The target is a Bro-N domain-containing protein from Pseudomonadota, with this sequence: MATDLIPFSFDSLAVRTFADDAGEPWFCAKDVCDVLGYVNDSDAIKKHCRTKGVAKRDSPTSSGVQALSFINEGNLYRLIIKSRKPEAERFESWVCDESG

The starting nanobody, numbered sequentially rather than by an antibody scheme, is: EVQLVESGGGLVQAGGSLRLSCAASGSTFRTYLSRWYRQAPGKQRELVASIFIGGPTYYVDSVKGRFTISRDNAENTLYLQMNSLKPEDTAVYYCWDLIYDGTLRYYWGQGTQVTVSS

The predicted pose of the binder on its target:
Amino acid sequence: MATDLIPFSFDSLAVRTFADDAGEPWFCAKDVCDVLGYVNDSDAIKKHCRTKGVAKRDSPTSSGVQALSFINEGNLYRLIIKSRKPEAERFESWVCDESG
Amino acid sequence: EVQLVESGGGLVQAGGSLRLSCAASGSTFRTYLSRWYRQAPGKQRELVASIFIGGPTYYVDSVKGRFTISRDNAENTLYLQMNSLKPEDTAVYYCWDLIYDGTLRYYWGQGTQVTVSS
């Protein structure tokens, strides 16, 4: 096994996911936004997603069953494309604000 | 489970070129977004370039016009072509992939060192 060296500072983050009746994946919008660096998932959905590709689904959470927003693959792509602009704007601020 | 392995780093003189590779191994999966990051000594890790499924790309201003990100989907391999290298490009370069294989998750590679001498 050539995989014994794993950087301590890096994690993987799983996105809650379900498959619909047609076998197509849907992704938890909050988890996607956390991966991509969106601060507010509701705002990201309103700005960038199509309504037809957003669904609410009752899901177990630490606070009990809650209705979480899920997005389809098309909306995932829309969020991914738009995330590069916030990253570019944040890169300049992040470098200036953090001492390293 | 997916593993990412970078290669192609090394020592190069200023003005030279390197091509980094990041091979993704594992079962059947779909990659939605790939990125290269770098971390220089005493500095924070920074984004260098991104490529999306479907081909759109993004570059940080300091590498734009010099670096090219690309992906060979048949080989599941991400590339970074680095031209006109400068000493300030010296860093450990990491690949990063957002992958669906029944669960959507991101993965980091272990890094490859690039050193640009003047």

Every structure and outcome here is computed, with each verdict resting on a score for the predicted interface and none on an experiment.

Our first trial is T57→E, and by the score it is level with the starting design. Position 57 lies in the binder's CDR2, and neither threonine nor glutamate keeps a steady contact with the target there. The pose shifts, and the target's Y77 trades one binder partner, I53, for another, F52. The new charge finds nothing to pair with, which probably explains the lack of effect. The starting design remains our baseline.

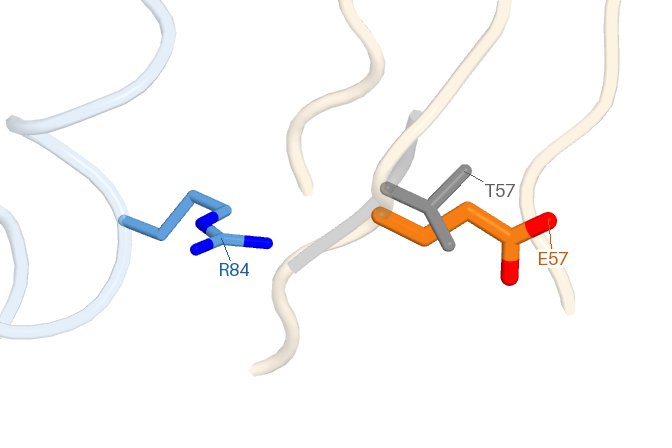
T57→E is shown with the target's R84, with the old side chain in gray, the new one in orange and target residues in blue. Only one of the repeated predictions is pictured each time, with dashes for its possible hydrogen bonds; the text goes by what most predictions agree on, which may be fewer bonds.

Trial 2, L98→F + Y106→A, is superior by the score. Both mutations are in CDR3. Leucine 98 only grazes the target's V35 and I80, whereas phenylalanine settles against V15, V35, L36 and I80. At binder position 106, alanine gives up the tyrosine's packing on the target's L13 but still reaches V35, and the pose shifts. A larger ring filling a hydrophobic hollow is an appealing explanation, though we cannot divide the credit between two mutations made together. Both enter the baseline.

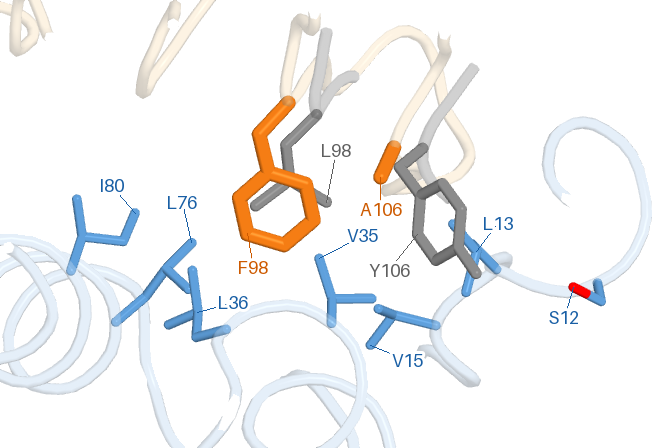
L98→F + Y106→A is shown among the target's L13, V15, V35, L36 and I80.

In trial 3 we have F52→Y, which the score cannot separate from the baseline. This CDR2 ring lies against the target's I80 and R84 with or without the hydroxyl. The pose moves, but the added polar group brings no new partner in this setting, and we keep phenylalanine.

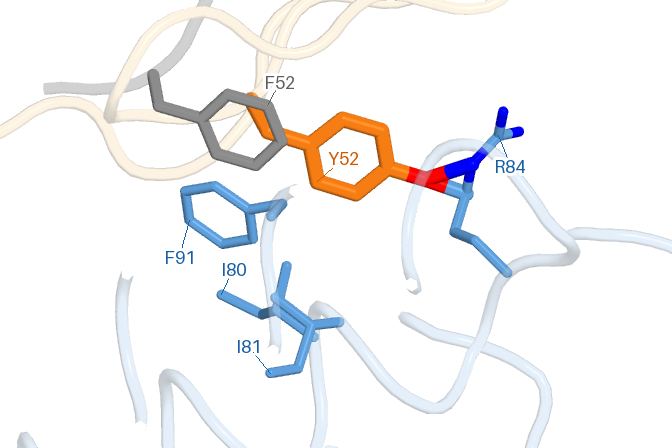
F52→Y is shown with the target's I80, I81, R84 and F91.

Trial 4 combines F98→L + Y100→F, and the result is inferior by the score. Back as leucine, binder residue 98 retains only the target's I80 and lets go of V15, V35 and L36. Nearby in CDR3, tyrosine 100 rests on the target's P25 and F27, while phenylalanine reaches F27 alone. Both mutations thin out the packing, so either could be responsible. Neither is kept.

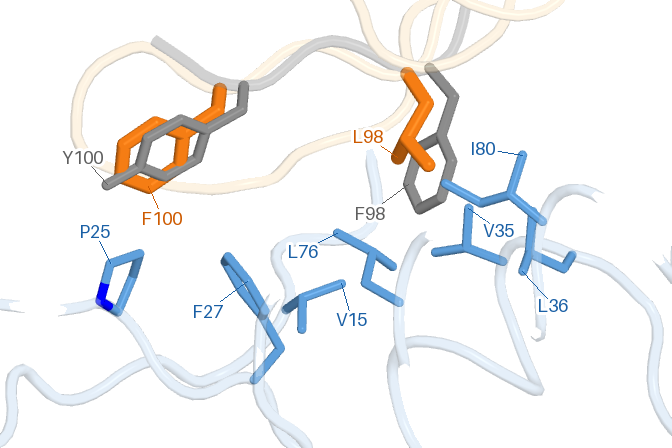
F98→L + Y100→F is shown with the target's V15, P25, F27, V35, L36 and I80.

With L33→M + F98→K, trial 5 is far inferior by the score. The variant cannot be placed on the target with confidence, so we can reason only from the baseline. There, L33 in CDR1 just brushes the target's L36, I80 and S83, while the binder's F98 is surrounded by hydrocarbon side chains. Burying a lysine's charge among them should be costly, which makes it the likelier cause, although the methionine is not tested alone. The baseline stands.

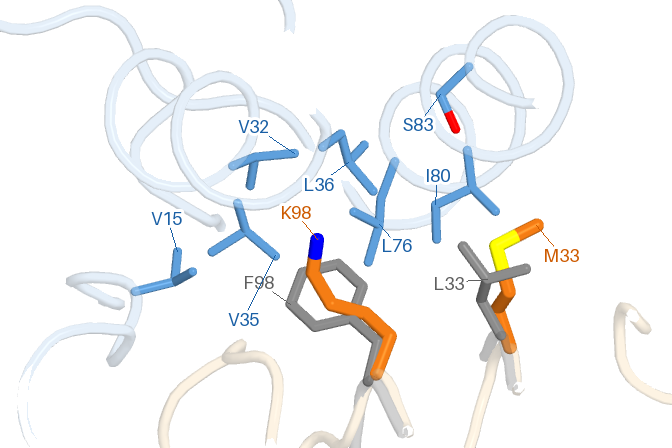
L33→M + F98→K is laid onto the baseline's pose, near the target's V15, V35, L36, I80 and S83.

Trial 6 brings R30→K + I53→P, a pair that is superior by the score. In CDR1, lysine 30 does what arginine did, forming a salt bridge with the target's E73 and a hydrogen bond to its Y77. In CDR2, proline 53 has no steady contact where isoleucine leaned on that same Y77, and the binder's F52 loses the target's R84. These contacts do not explain the gain. Proline may stiffen the loop in a useful shape, but that is conjecture. We carry both mutations forward.

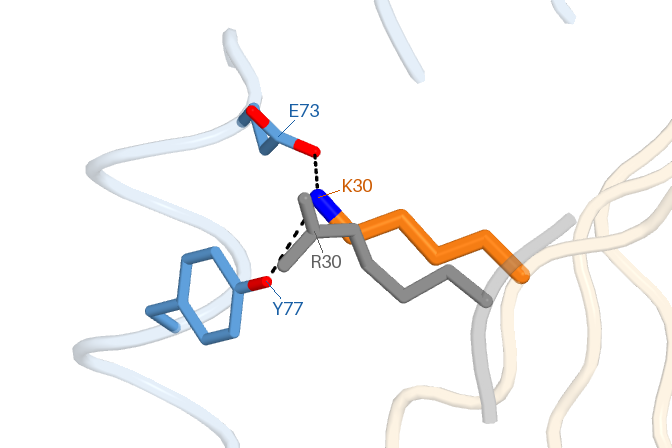
R30→K is shown with the target's E73 and Y77.

The mutation in trial 7 is Y32→K, and the score rates it far inferior. This CDR1 tyrosine donates a hydrogen bond to the target's E73 and lies across E73, L76, Y77 and I80 on a helix. Lysine makes a salt bridge with E73 but keeps only the packing on Y77. The pose shifts, and the binder's K30 loses its own bridge to E73. So one ion pair merely replaces another, apparently at the price of the ring's broad coverage. Tyrosine stays.

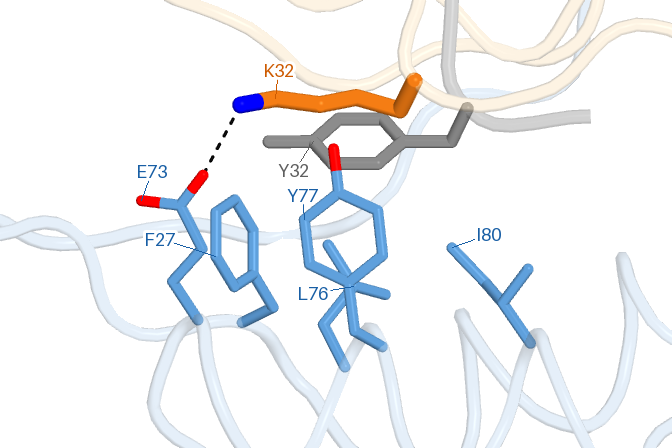
Y32→K is shown with the target's E73, L76, Y77 and I80.

Trial 8 makes the single mutation L104→I, which proves far inferior by the score. In the baseline this CDR3 leucine forms a backbone-to-backbone hydrogen bond with the target's V15, and its side chain nestles against V15, F27 and L76. With isoleucine, no reliable pose emerges. The two residues are equal in size and similarly hydrophobic, but isoleucine branches closer to the backbone, so shape seems to matter here. We retain leucine.

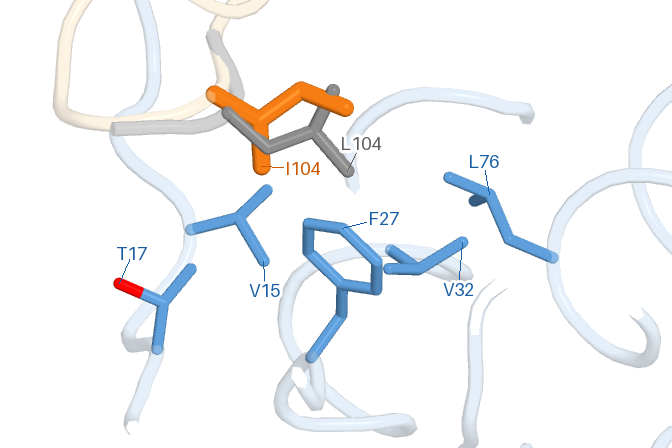
L104→I is shown with the target's V15, T17, F27, V32 and L76.

Trial 9 applies F52→Y to the present baseline, and it is far superior by the score. Phenylalanine now sits against the target's Y77 and I80, whereas tyrosine takes I80 and R84. Its neighbor in the binder, P53, gains packing on the target's Y77 and I80, so the two residues cover the helix together.

Recall that this same mutation made no difference in trial 3. Since then the binder has acquired K30 and P53, and the adjacent proline is the more plausible reason for the different response. A mutation's value can depend on what surrounds it. Y52 joins the baseline.

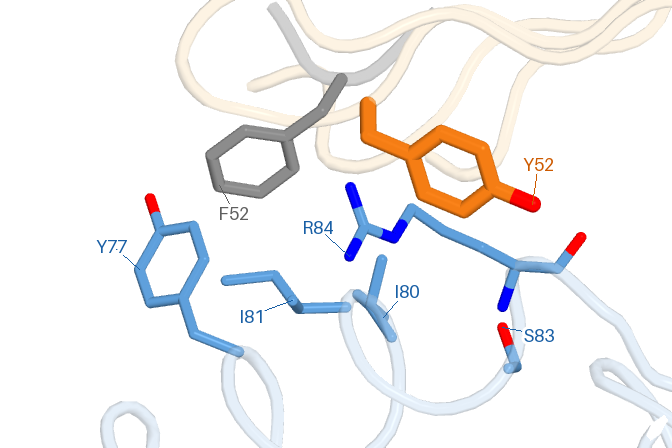
F52→Y is shown with the target's Y77, I80, I81, S83 and R84.

For trial 10, P53→I + R105→G, the verdict is inferior by the score. Isoleucine 53 holds the target's Y77 but not I80, and the binder's L33 also slips off I80. In CDR3, arginine 105 rests on the target's A14, while glycine scarcely reaches L13 and A14. The binder's R45 and W108 pick up the target's F10, evidently without making up the difference. Lost packing or looser loops could be responsible, at either position. The baseline is unchanged.

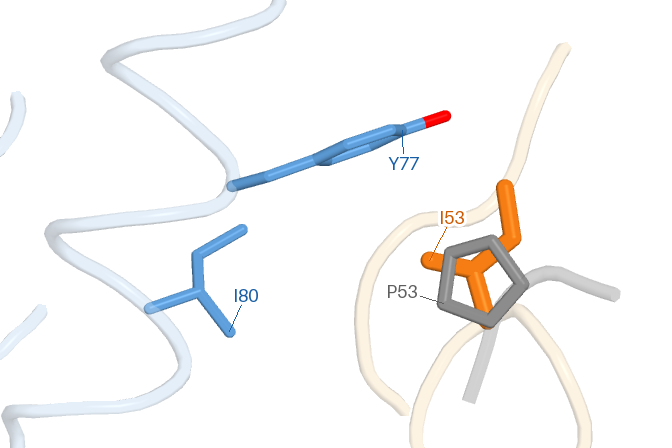
P53→I is shown with the target's Y77 and I80.

Trial 11 is P53→W, far inferior by the score. Despite its bulk, tryptophan touches only the target's Y77, where proline touches both Y77 and I80. That modest change in contacts hardly accounts for so large a drop. Perhaps proline's compact ring and restricted backbone suit this part of CDR2 once tyrosine is beside it. Proline remains.

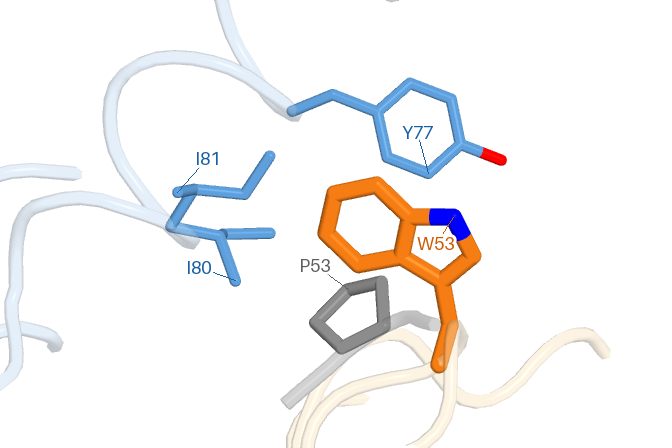
P53→W is shown with the target's Y77, I80 and I81.

Y52→E, in trial 12, comes out inferior by the score. Glutamate forms a salt bridge with the target's R84 and lies against I80 and I81, and the binder's Y58 also gains R84. But the binder's P53 loses both of its target partners, Y77 and I80. The arrangement of the loop on the helix appears to be worth more than the new charge pair, and we stay with tyrosine.

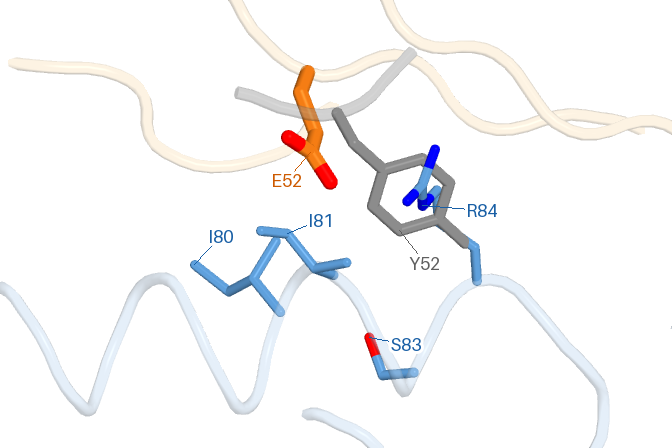
Y52→E is shown with the target's I80, I81, S83 and R84.

In trial 13, the score finds Y100→V far inferior. The tyrosine lies on the target's strand residues P25 and F27, and valine, presumably too short to reach them, makes no lasting contact. The pose shifts. The binder's R35 now hydrogen-bonds to the target's S83, while the binder's Y52 bonds to the backbone of S83 and meets I81. Those additions do not seem to replace the lost ring, and the mutation is dropped.

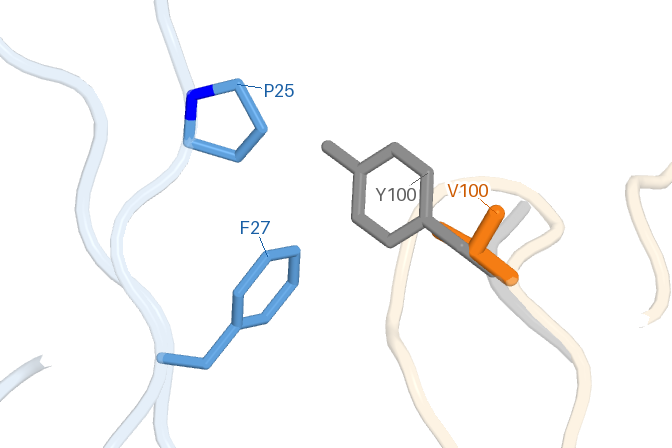
Y100→V is shown with the target's P25 and F27.

Trial 14 pairs K30→M + Y32→I and is far inferior by the score. Methionine 30 loses the salt bridge to the target's E73 and the hydrogen bond to Y77. Isoleucine 32 cannot hydrogen-bond to E73 either, and only skims Y77 and I80. Elsewhere, the binder's R35 bonds to the target's S83, and the binder's Y100 leaves the target's P25. Taking both polar partners away from E73 is a likely cost, as is losing the ring, but their shares are unknown. We keep K30 and Y32.

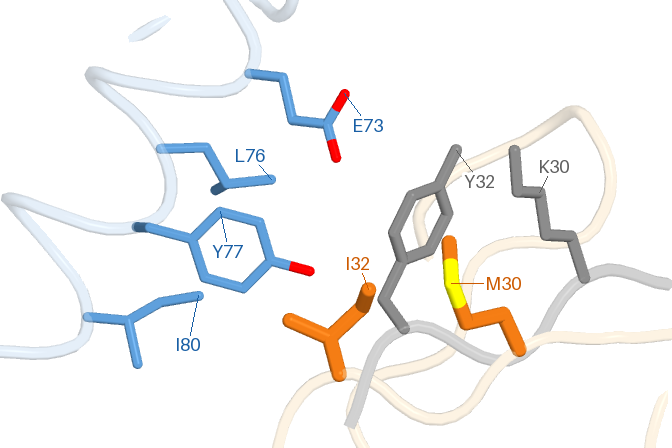
K30→M + Y32→I is shown with the target's E73, L76, Y77 and I80.

Next is trial 15, L33→R + L104→H, which the score ranks far inferior. No trustworthy pose is found. In the baseline, both leucines meet hydrophobic parts of the target: residue 33 at I80, and residue 104 at V15, F27 and L76. A charged arginine and a polar histidine both look ill suited to such surroundings, and either might be enough to upset the fit. Both leucines stay.

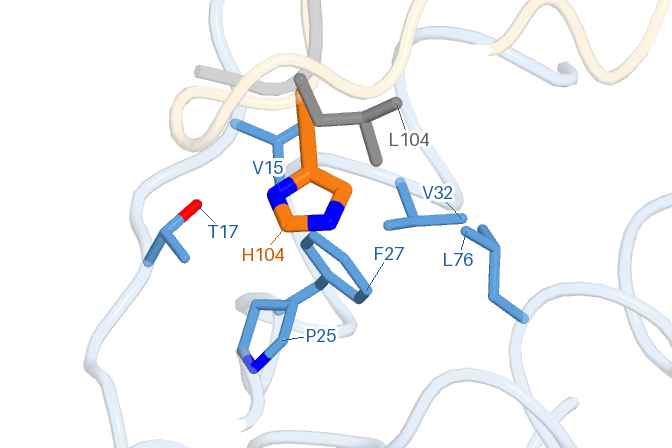
L104→H is laid onto the baseline's pose, among the target's V15, T17, P25, F27, V32 and L76.

Trial 16, P56→D + L104→I, is far inferior by the score. In CDR2, proline 56 hardly reaches the target's R84, whereas aspartate presses against it and forms a salt bridge. This time isoleucine 104 can be placed, in a shifted pose. It keeps the backbone bond to the target's V15 and the packing on V15 and F27, but misses L76. Since L104→I alone was very damaging in trial 8, it is the probable cause, and the aspartate's own value remains open. Neither is adopted.

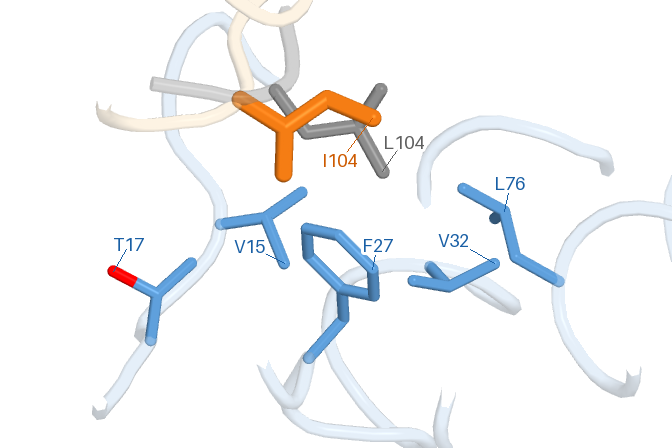
L104→I is shown with the target's V15, T17, F27, V32 and L76.

Trial 17 is Y52→W, and by the score it is far inferior. Tryptophan keeps the target's I80 and R84, adds I81 and S83, and hydrogen-bonds to the backbone of I80. The binder's R45, Y58 and R105 also gain the target's F10, P86 and L13, respectively, while the binder's L33 loses I80. These mostly added contacts leave the drop unexplained, and they remind us that touching more of the target need not improve predicted binding. Tyrosine is retained.

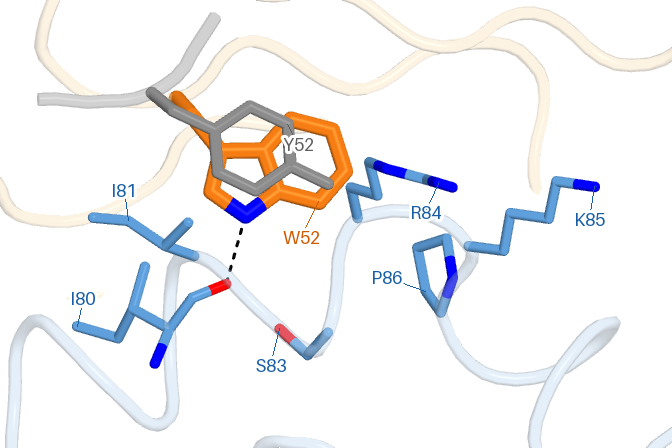
Y52→W is shown with the target's I80, I81, S83, R84, K85 and P86.

With Y100→M + A106→K, trial 18 is far inferior by the score. The binder takes a different pose altogether. Methionine 100 lies against the target's F8, F10 and F27 instead of P25 and F27. Lysine 106 forms a salt bridge with the target's E73, and the backbone bond that alanine made with the target's L13 is gone. Together the mutations seem to dislodge CDR3 from its original seat, though we cannot say which drives the move. The baseline holds.

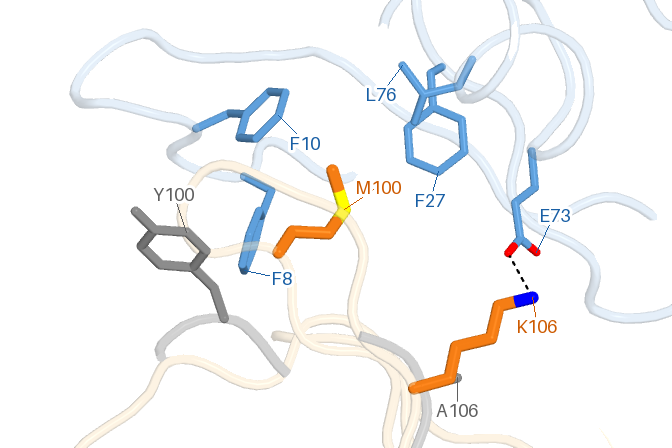
Y100→M + A106→K is shown with the target's F8, F10, F27, E73 and L76, with the old binder laid onto the new pose.

The best design overall is therefore the one from trial 9, carrying R30→K + F52→Y + I53→P + L98→F + Y106→A. It is far superior to the start by the score, and its interface is predicted with confidence.

Its sequence is: EVQLVESGGGLVQAGGSLRLSCAASGSTFKTYLSRWYRQAPGKQRELVASIYPGGPTYYVDSVKGRFTISRDNAENTLYLQMNSLKPEDTAVYYCWDFIYDGTLRAYWGQGTQVTVSS

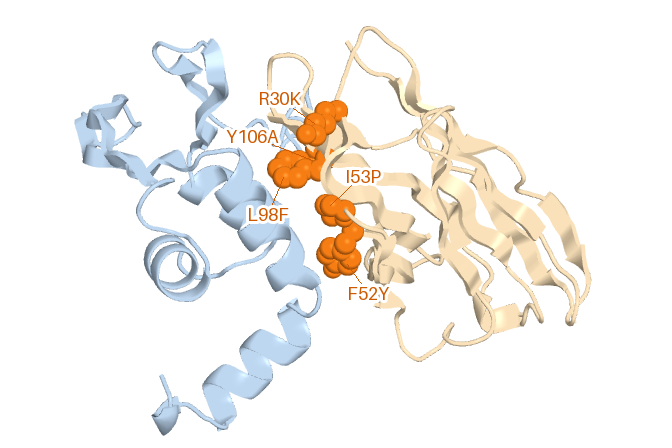
The final complex is shown with the target in pale blue, the binder in pale orange and the side chains that differ from the start as orange spheres.

So what does this target want? The predictions favor a CDR3 that fits its hydrophobic surface closely. That means phenylalanine at 98 against the target's V15, V35, L36 and I80, with the binder's W96 also on V35, and tyrosine at 100 over the target's P25 and F27. Position 104 calls for leucine specifically, against the target's V15, F27 and L76. The backbones of binder residues 104 and 106 bond to the target's V15 and L13, and a small alanine serves at 106.

Along the target's helix, the predictions favor a positive side chain at binder position 30 and tyrosine at 32, both engaging the target's E73 and Y77. They also favor the binder's L33 on the target's I80, and tyrosine 52 with proline 53 across the target's Y77, I80 and R84.

They argue against putting charged or polar side chains into the hydrophobic sites, isoleucine at 104, a short side chain at 100, and tryptophan at 52 or 53. Above all, they discourage trading a well-seated ring for a salt bridge, since on this target the computed gains come with a closer fit and none comes with a new charge pair.